# Two Helices on a Strand Surface: Designing a Minibinder for a DUF4783 Domain

## The starting interface

The target is a DUF4783 domain-containing protein from Bacteroidota; the sequence used here may be one domain of it. The binder is a 92-residue minibinder. The structures and binding outcomes described here all come from a computer prediction, and none has been measured.

Target sequence: MHLIFSLMTAIALSIGVGEIPYAAIERGFETNNPSEIVKYGKEKILINVLGKEGAYSQSQAGLILKDFFTKNPGSKFDFYFKGKESSDGSFAIGNYASRGQEFRVTVHFKKLGSDYKIESLTIENS

Starting design: QNRIKKIVEKLLERFEEIIEEVKDADGEEKEVIEQMASQFLDLTEYIAKKADGGDDKDDDDDEELIQKLLQDAYRILRRIIQLIRRRRRLAA

Backbone model:
């Protein structure tokens, strides 16, 4: 009996203007799908994947994430901390598991108009 | 528990010392440091509420999460210190 739960979730999503896309990013990590993640990025995204840093377009960031997922496939991701929303944005910290290895993922969101966009994405060994 | 709140208090004391050193920062470095400071405050506030929100239920999952978040808070402080040291070297 998930109809009532699904309806309440849809109503909350439609009311929450400027919501941070946590669920979409979680799905992107859970499915190893870079496009699901980088489409929420700014035109340039600050990337730091295992110490390799740079400011990249969405397309370039997608290739970096594709390489990461190829080397570290997995299906388990959870944001274990979601910071407060402020005029400057917010941040969240998640855990990505790949074959017994754990990675800490930190995402910084910037509010641009009515939307939250990924300003930076960092992946580190836990 | 109350031990966690004392740890948070000590973290906030160190944070205040560090922030005093970065109030002269400017430009892009200031924006990054302010974002890290905001992240640190969000983390410590959450940890304090979790400890004070008083699960007398003794939830072991909460204890593990709190330790993980404390480590994250320490990590942010160290990154701010690293930025201060880099700025001092470039200014010299």
């Amino acid at each position: 009996m998930h109809l009532i739960f699904s309806l309440m979730t849809a109503i909350a999503l439609s009311i929450g203007v400027g919501e941070i896309p946590y669920a979409a990013i979680e799905r992107g990590f859970e499915t190893n799908n870079p496009s699901e993640i980088v489409k929420y990025g700014k035109e340039k995204i600050l990337i730091n994947v295992l110490g390799k840093e740079g400011a990249y377009s969405q397309s370039q960031a997608g290739l970096i994430l594709k390489d990461f997922f190829t080397k570290n496939p997995g299906s388990k991701f959870d944001f274990y901390f979601k910071g407060k929303e402020s005029s400057d944005g917010s941040f969240a910290i998640g855990n990505y598991a790949s074959r017994g290895q754990e990675f800490r993922v930190t995402v910084h969101f910037k509010k641009l108009g009515s939307d939250y966009k990924i300003e930076s994405l960092t992946i580190e060994n836990s | 528990q109350n031990r966690i709140k004392k740890i948070v208090e000590k973290l906030l004391e160190r944070f205040e010392e560090i922030i005093e050193e970065v109030k002269d920062a400017d430009g892009e470095e200031k924006e990054v440091i302010e974002q890290m400071a905001s992240q640190f405050l969000d983390l410590t506030e959450y940890i304090a509420k979790k400890a004070d929100g008083g699960d007398d239920k003794d939830d072991d999952d909460d204890e593990e999460l709190i330790q993980k978040l404390l480590q994250d808070a320490y990590r942010i402080l160290r990154r701010i210190i690293q930025l201060i040291r880099r700025r001092r070297r470039l200014a010299a």

In the modelled complex, helices 2 and 3 of the binder lie against target strands that present Tyr80, Phe81, Phe91, Ile93, Arg104, Thr106, His108 and Glu124, with Gly83 and Lys84 in a nearby loop. The surface is mixed: aromatic and greasy in places, charged in others.

From helix 2, the binder's Leu43 packs on the target's Phe81, Phe91 and Ile93, while its Tyr46 also meets Phe81. Binder residues Gln35 and Gln39 reach His108 and Phe91, and Asp42 and Glu45 both engage Lys84. Binder Glu31 forms a salt bridge with target Lys110. From helix 3, Leu65, Lys68 and Leu69 pack on the target's Tyr80, Asp72 hydrogen-bonds to that same tyrosine, Arg75 lies close to the like-charged Arg104, and Arg79 forms a salt bridge with Glu124.

Each design below alters the current lead, meaning the best design so far, and replaces it only if predicted to bind better.

## Helix 3 beside Tyr80

The first design combines K68W, D72I and R79K. It is predicted to weaken binding severely, so the starting design remains the current lead. In that lead, binder Lys68 packs on target Tyr80, Asp72 hydrogen-bonds to Tyr80 and packs on Ile93, and Arg79 pairs with Glu124. The altered design has no reliable predicted pose, so its new contacts cannot be read. Isoleucine cannot replace aspartate's side-chain hydrogen bond, which may contribute, but the three substitutions cannot be separated.

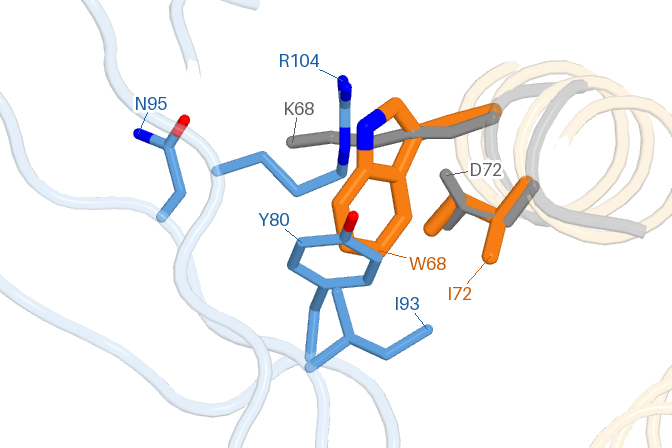
Binder substitutions K68W and D72I laid onto the earlier design's pose, near target Tyr80, Ile93 and Arg104; the old side chains are gray, the new ones orange and the target's residues blue. Throughout, dashed lines are the polar contacts of just the one model drawn; the text follows the consensus of the predictions, so the two can differ.

## Helix 2, from Lys84 to His108

The next design carries a single substitution, D42P, in the middle of helix 2. It is predicted to bind more weakly, and the current lead stands. Binder Asp42 had packed on target Lys84 and hydrogen-bonded to its backbone. Pro42 keeps only a faint contact with target Phe81. Proline lacks the side-chain polarity needed for the old hydrogen bond and is also a poor fit within a helix; either could plausibly account for the loss.

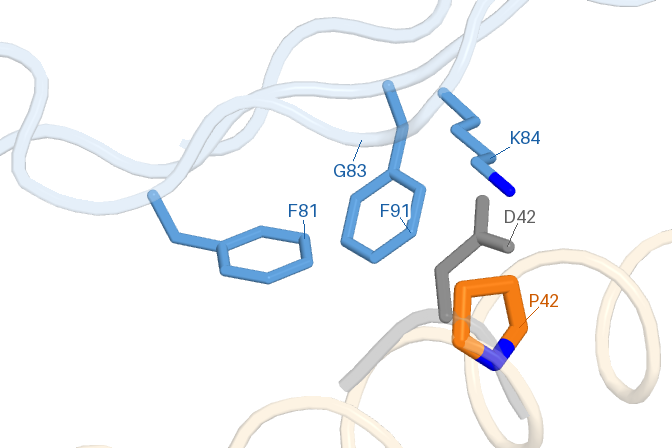
Binder substitution D42P near target Phe81, Gly83, Lys84 and Phe91.

Q35T shortens a polar side chain on helix 2. This design is predicted to leave binding about unchanged, and the current lead is kept. Gln35 had packed on the target's His108 and hydrogen-bonded to its Glu119, whereas the smaller Thr35 holds no steady target contact. Losing both interactions at so little cost suggests that the glutamine was contributing little.

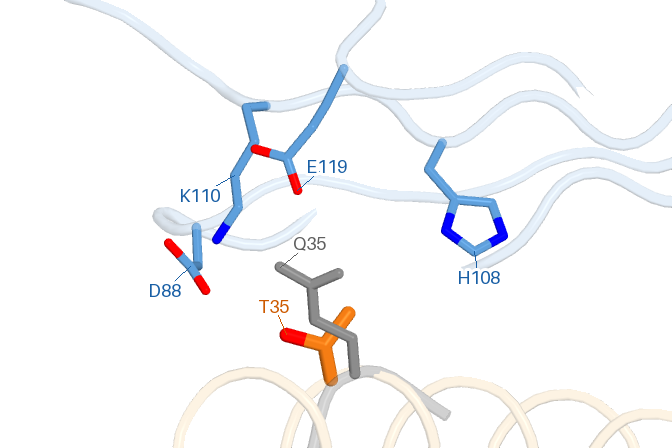
Binder substitution Q35T near target His108, Lys110 and Glu119.

## Asp72 and position 35

D72W, made alone, puts a large aromatic side chain on helix 3. It is predicted to diminish binding drastically and does not displace the current lead. Binder Asp72 had hydrogen-bonded to target Tyr80 and packed on Ile93; with Trp72, no dependable pose emerges. Tryptophan is far bulkier than aspartate and carries no negative charge, so a likely reading is that this site has no use for such a side chain.

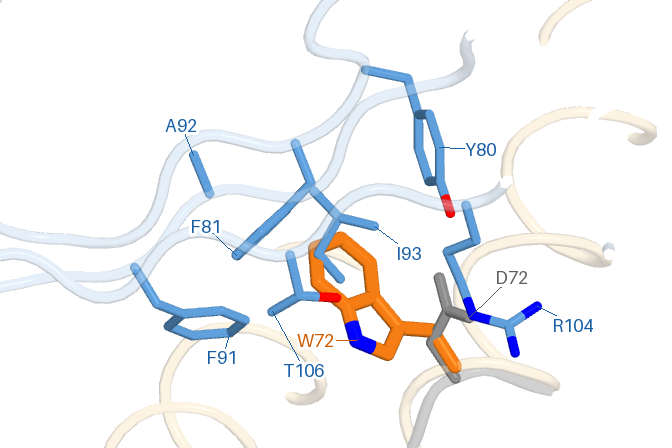
Binder substitution D72W laid onto the earlier design's pose, near target Tyr80, Ile93 and Arg104.

Q35M returns to helix 2 with a nonpolar side chain. This design is predicted to bind more tightly and becomes the current lead. The hydrogen bond to target Glu119 disappears, but Met35 packs on the target's His108 and Ser120. Elsewhere, binder Asp42 gains packing on target Phe91, while Leu65 loses its contact with Tyr80. The gain suggests that nonpolar packing suits this position better than glutamine's polar contacts.

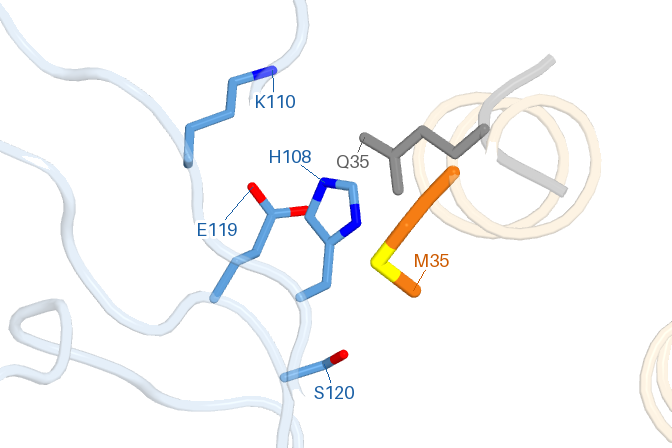
Binder substitution Q35M near target His108, Glu119 and Ser120.

Three substitutions follow together: M35F and Y46V on helix 2, and L69F on helix 3. The design is predicted to weaken binding greatly, and the current lead holds. There, binder Met35 touches target His108 and Ser120, Tyr46 packs on Phe81, and Leu69 packs on Tyr80 and Phe81. The new pose is too uncertain to interpret. Two side chains become rigid aromatics and one loses its ring, so the greasy packing may be disrupted, but no single change can be blamed.

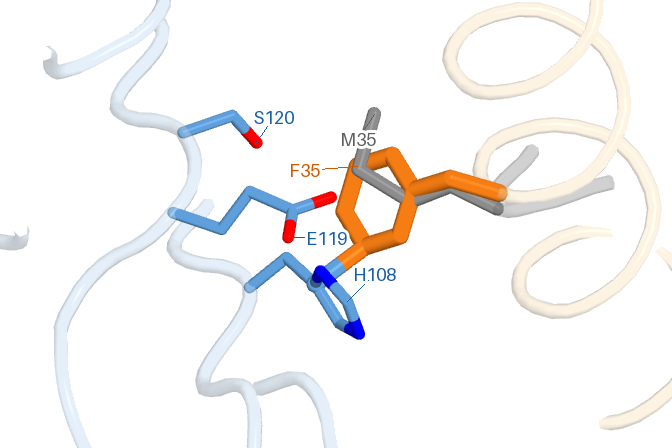
Binder substitution M35F near target His108, Glu119 and Ser120.

## Leu43 over Phe81

L43A trims one side chain on helix 2. It is predicted to diminish binding severely, leaving the current lead in place. Binder Leu43 packs on target Phe81, and the alanine design yields no trustworthy pose. Since this is the only substitution, the loss can be assigned to it. Alanine is much smaller than leucine, and the missing nonpolar bulk against Phe81 is the probable cause.

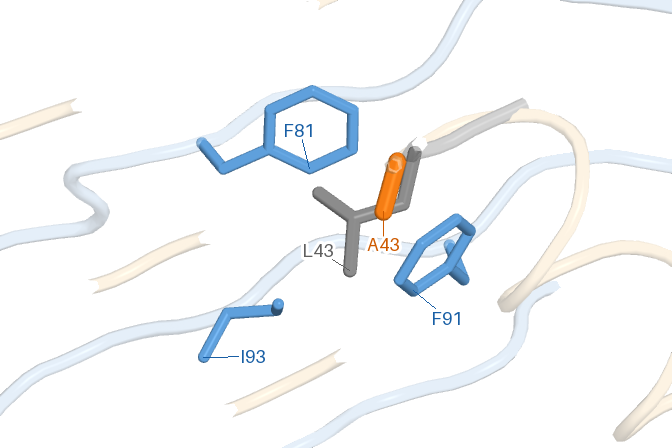
Binder substitution L43A laid onto the earlier design's pose, near target Phe81, Phe91 and Ile93.

## Helix 2 at Phe91, helix 3 at Arg104 and Glu124

Q39M on helix 2 is paired with R79K on helix 3. Together they are predicted to strengthen binding, and the design becomes the current lead. Gln39 had packed on target Phe91 and hydrogen-bonded to His108. Met39 gives up that bond but packs on Phe91, Thr106 and His108. Lys79 keeps the salt bridge with target Glu124. Small contacts are lost elsewhere, from binder Met35 to Ser120 and from Asp42 to Gly83. The broader nonpolar packing of Met39 is a reasonable explanation, though the pair was never separated.

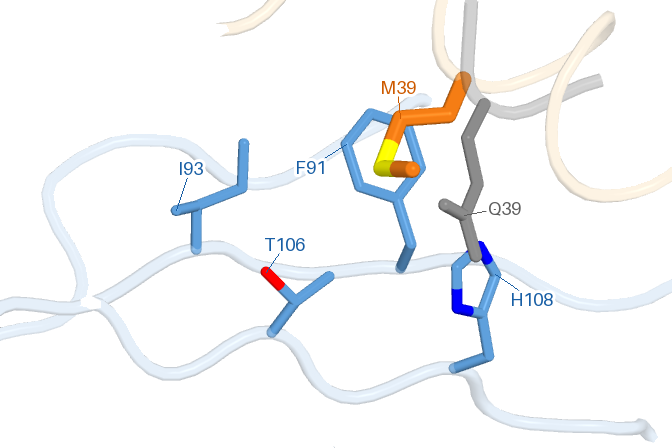
Binder substitution Q39M near target Phe91, Ile93, Thr106 and His108.

The next design joins I19L on helix 1 with K68R and R75W on helix 3. It is predicted to bind more weakly than the current lead, which is retained. Position 19 has no steady target contact before or after, and Arg68 still packs on target Tyr80 as Lys68 did. Trp75 packs on target Arg104 and adds packing and a hydrogen bond to Glu124. The contacts therefore do not explain the decline.

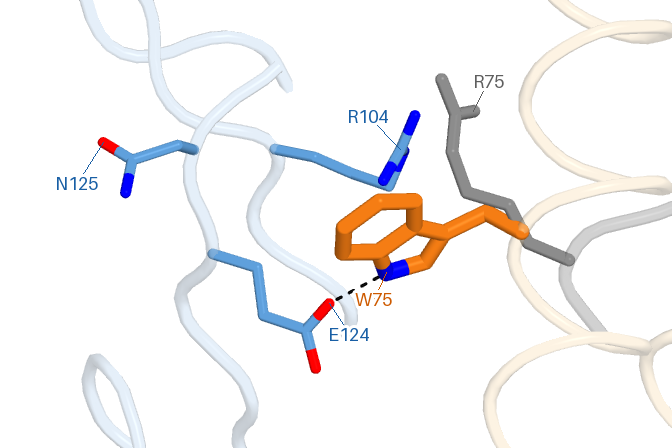
Binder substitution R75W near target Arg104, Glu124 and Asn125.

M35D, M39A and L43K alter three helix 2 positions at once. The design is predicted to weaken binding drastically, so the current lead is unchanged. In that lead, binder Met35 packs on target His108, Met39 on Phe91, Thr106 and His108, and Leu43 on Phe81 and Ile93. No confident arrangement replaces these contacts. The substitutions put charge at two greasy positions and remove bulk at the third, a likely source of trouble, although their shares cannot be divided.

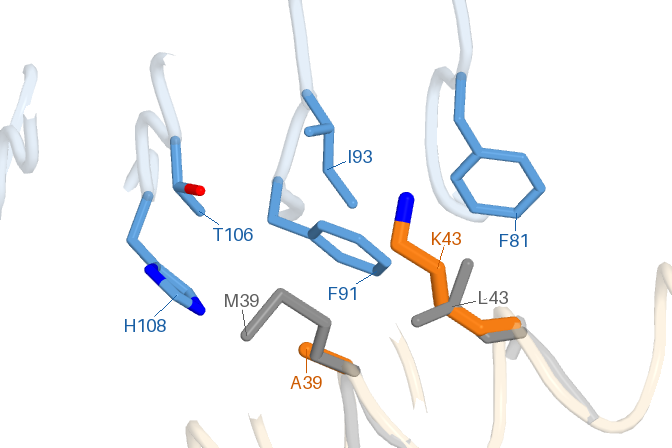
Binder substitutions M39A and L43K laid onto the earlier design's pose, near target Phe81, Phe91, Ile93 and Thr106.

R75W is now tested by itself. It too is predicted to diminish binding, and the current lead stays. Arg75 had packed on target Arg104 despite their like charges. Trp75 packs on Arg104, Thr106, Thr122 and Glu124 and hydrogen-bonds to Glu124. On contacts alone this looks richer, so they give no reason for the loss. The lesson is that more contacts need not mean better predicted binding.

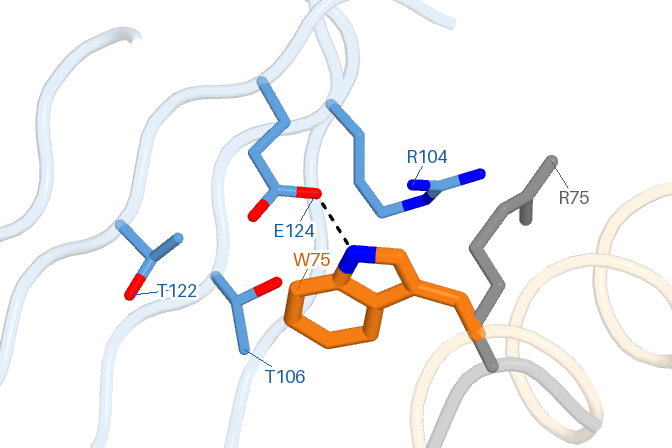
Binder substitution R75W near target Arg104, Thr106, Thr122 and Glu124.

## Helix 3 along Tyr80, Arg104 and Glu124

K68I, L69I and K79E are combined on helix 3. The design is predicted to bind about as well as the current lead and does not replace it. Ile68 still packs on target Tyr80. Ile69 keeps Phe81 but loses Tyr80, and Glu79 now sits near the like-charged Glu124 in place of a salt bridge. Binder Asp42 gains packing on Phe81. Small gains and losses may offset one another, but the combination hides their individual sizes.

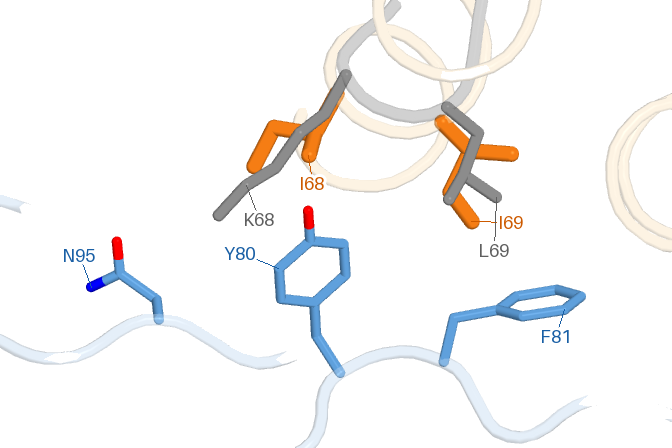
Binder substitutions K68I and L69I near target Tyr80, Phe81 and Asn95.

E45P on helix 2 comes with L69E on helix 3. This design is predicted to weaken binding severely, and the current lead remains. Binder Glu45 had formed a salt bridge with target Lys84, while Leu69 packed on Tyr80 and Phe81. No firm pose is predicted for the pair. Proline fits poorly within a helix, and glutamate puts a charge where a nonpolar side chain met two aromatic residues; either or both could be responsible.

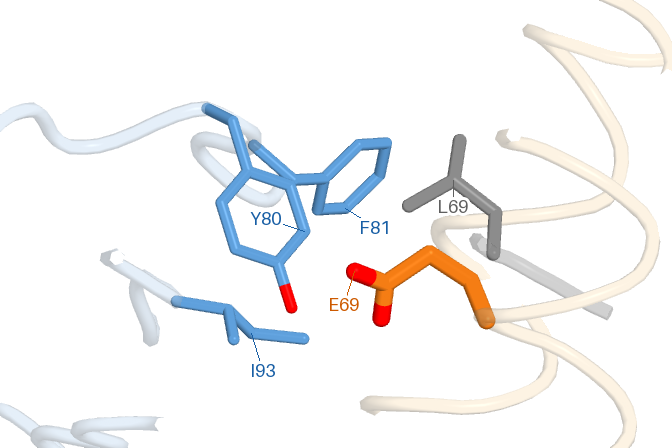
Binder substitution L69E laid onto the earlier design's pose, near target Tyr80, Phe81 and Ile93.

R75G removes a whole side chain from helix 3. Predicted binding stays about the same, and the current lead is kept. Arg75 had packed on target Arg104 with like charges close together; Gly75 has no steady target contact. The arginine therefore seems dispensable, perhaps because charge repulsion offsets what its packing provides.

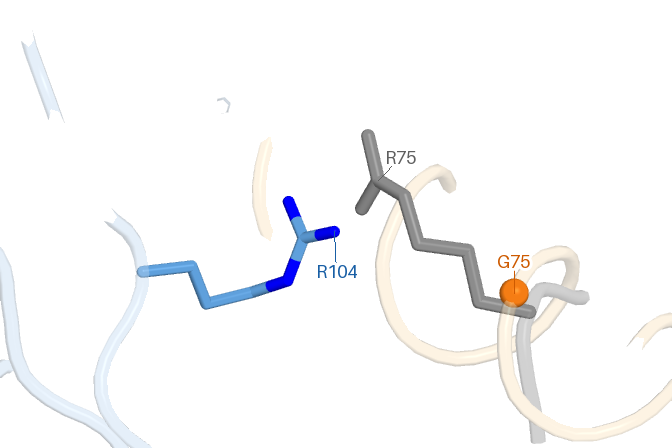
Binder substitution R75G near target Arg104.

## Helix 2 over Phe81 and Lys84

A25L in a loop joins D42Q and L43I on helix 2. The design is predicted to boost binding and becomes the current lead. Gln42 preserves what Asp42 did: it hydrogen-bonds to the backbone of target Lys84 and packs on Lys84 and Phe91. Ile43 still packs on Phe81 but loses Ile93, as does binder Asp72. Leu25, like Ala25, has no steady target contact. With contacts kept or lost rather than gained, the interface does not explain the improvement, and no one substitution can claim it.

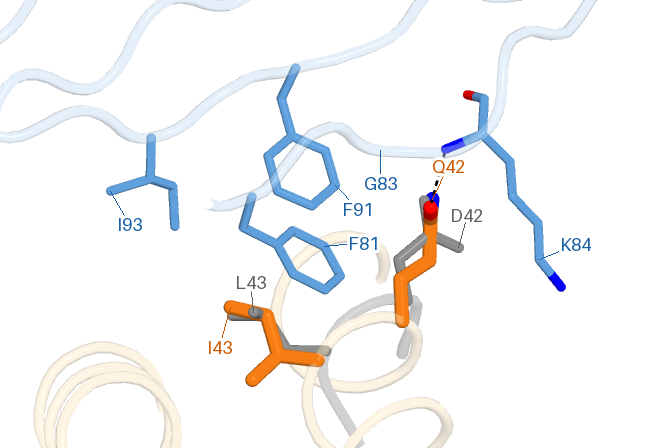
Binder substitutions D42Q and L43I near target Phe81, Lys84, Phe91 and Ile93.

Y46F on helix 2 is made with L90A near the end of helix 3. Binding is predicted to be about unchanged, so the current lead stands. Phe46 packs on target Phe81 just as Tyr46 did, and position 90 has no steady target contact in either form. Binder Gln42 loses its packing on Lys84. The result suggests that the aromatic ring at position 46 matters more than its hydroxyl group.

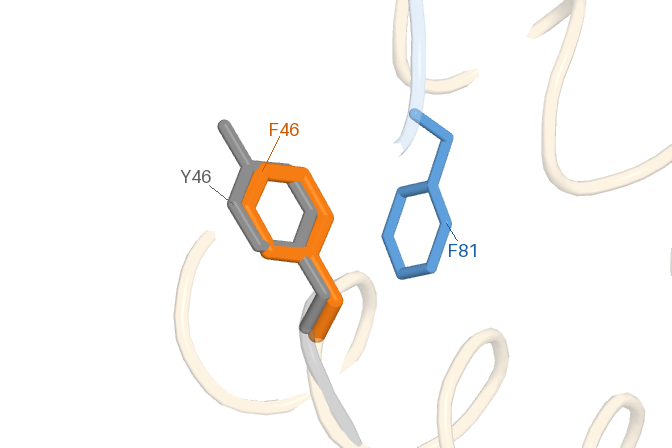
Binder substitution Y46F near target Phe81.

## Lys68 and positions off the interface

R3E and K10R on helix 1 accompany K68R on helix 3. The design is predicted to match the current lead closely, without replacing it. Positions 3 and 10 have no steady target contact before or after. Arg68 packs on target Tyr80 as Lys68 does, and both side chains are long and positively charged, so a similar outcome is unsurprising.

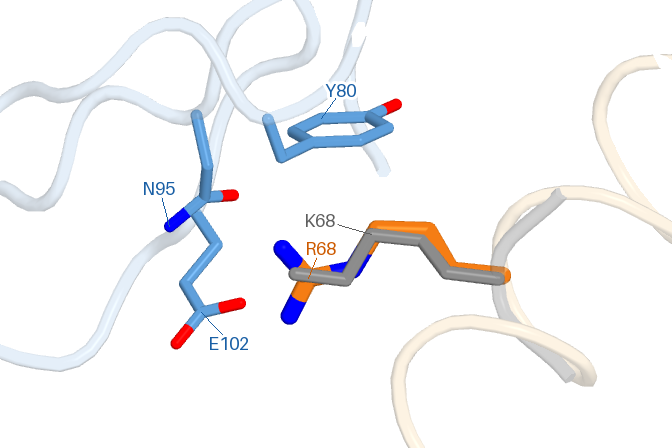
Binder substitution K68R near target Tyr80, Asn95 and Glu102.

K68R appears again, now with L12R on helix 1 and G53A in a loop. Predicted binding is once more about level with the current lead, which stays. Neither position 12 nor position 53 steadily touches the target in either form, and Arg68 again keeps the packing on Tyr80. Nothing at the interface changes enough to suggest a difference.

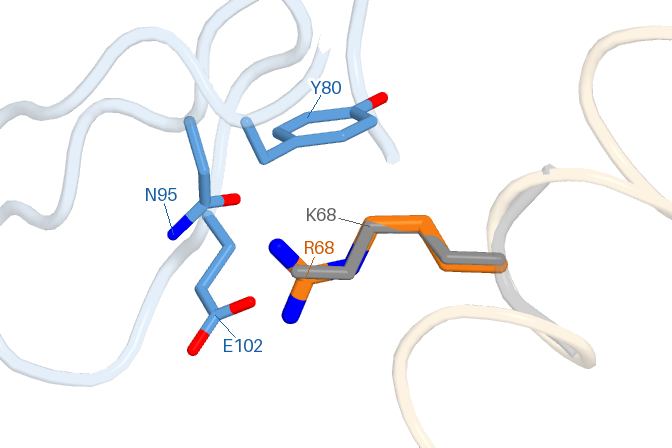
Binder substitution K68R, made alongside L12R and G53A, near target Tyr80, Asn95 and Glu102.

K49D reverses a charge toward the end of helix 2. It is predicted to leave binding essentially where it was, and the current lead is retained. Neither Lys49 nor Asp49 makes steady contact with the target, which fits the lack of effect.

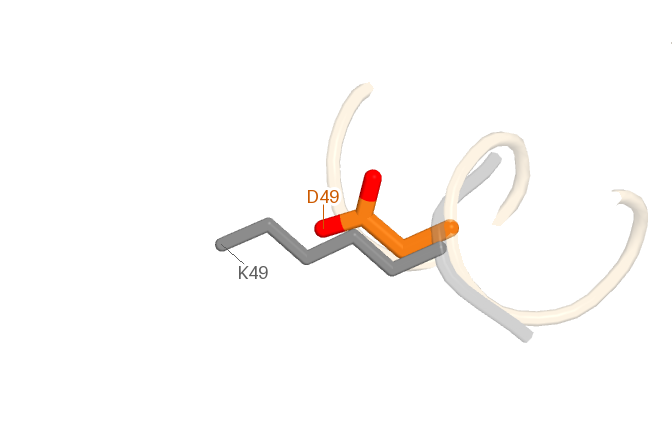
Binder substitution K49D, with no target residue close enough to be drawn.

## The final design

The best design overall is the one that introduced A25L, D42Q and L43I, built on the earlier Q35M, Q39M and R79K. It is predicted to bind far more tightly than the starting design.

Final design: QNRIKKIVEKLLERFEEIIEEVKDLDGEEKEVIEMMASMFLQITEYIAKKADGGDDKDDDDDEELIQKLLQDAYRILRKIIQLIRRRRRLAA

Its interface is confidently modelled. Binder Met39 packs on target Phe91, Ile93, Thr106 and His108, and Asp72 both hydrogen-bonds to Tyr80 and forms a salt bridge with Arg104.

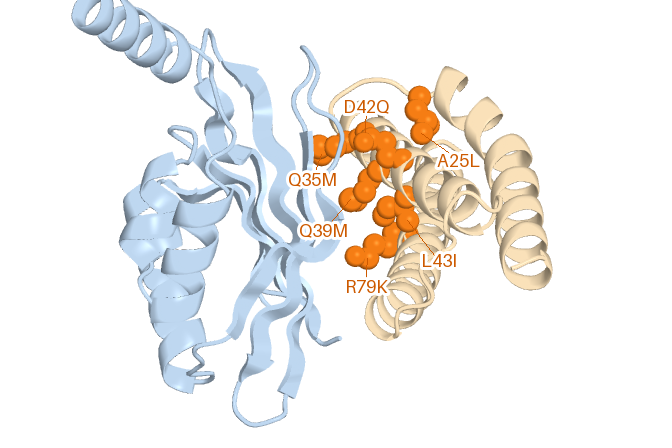
The whole final complex, with the target in pale blue, the binder in pale orange and the side chains that differ from the starting design as orange spheres.

## What this target wants from a binder

The predictions favor a nonpolar core on helix 2. Position 43 needs a branched, greasy side chain against the target's Phe81: leucine and isoleucine both serve, while alanine alone is very costly. Methionine suits position 35 near His108, and probably position 39 across Phe91, Thr106 and His108, although Q39M was tested only alongside R79K. Position 46 appears to need an aromatic ring for Phe81, with or without the hydroxyl.

Around that core, polar groups have specific jobs. Position 42 favors a side chain that can hydrogen-bond to the backbone of target Lys84, as both aspartate and glutamine do; proline is harmful there. Glu45 pairs with Lys84, but its importance is untested in isolation. On helix 3, Asp72 is best left alone, since tryptophan in its place is predicted to be severely damaging.

Other helix 3 positions are more forgiving. Position 68 tolerates arginine beside Tyr80, and isoleucine was tolerated in a combination. Position 69 probably wants a nonpolar side chain, though its substitutions never came alone. Position 75 can lose its side chain without evident cost, but tryptophan is unfavorable despite its added contacts. A positive charge at position 79 can pair with Glu124, yet the tolerated combination containing K79E leaves its value in doubt.

The predictions favor avoiding proline within the contacting helices, charge in the greasy core and bulk at position 72. Substitutions away from the interface mostly change little.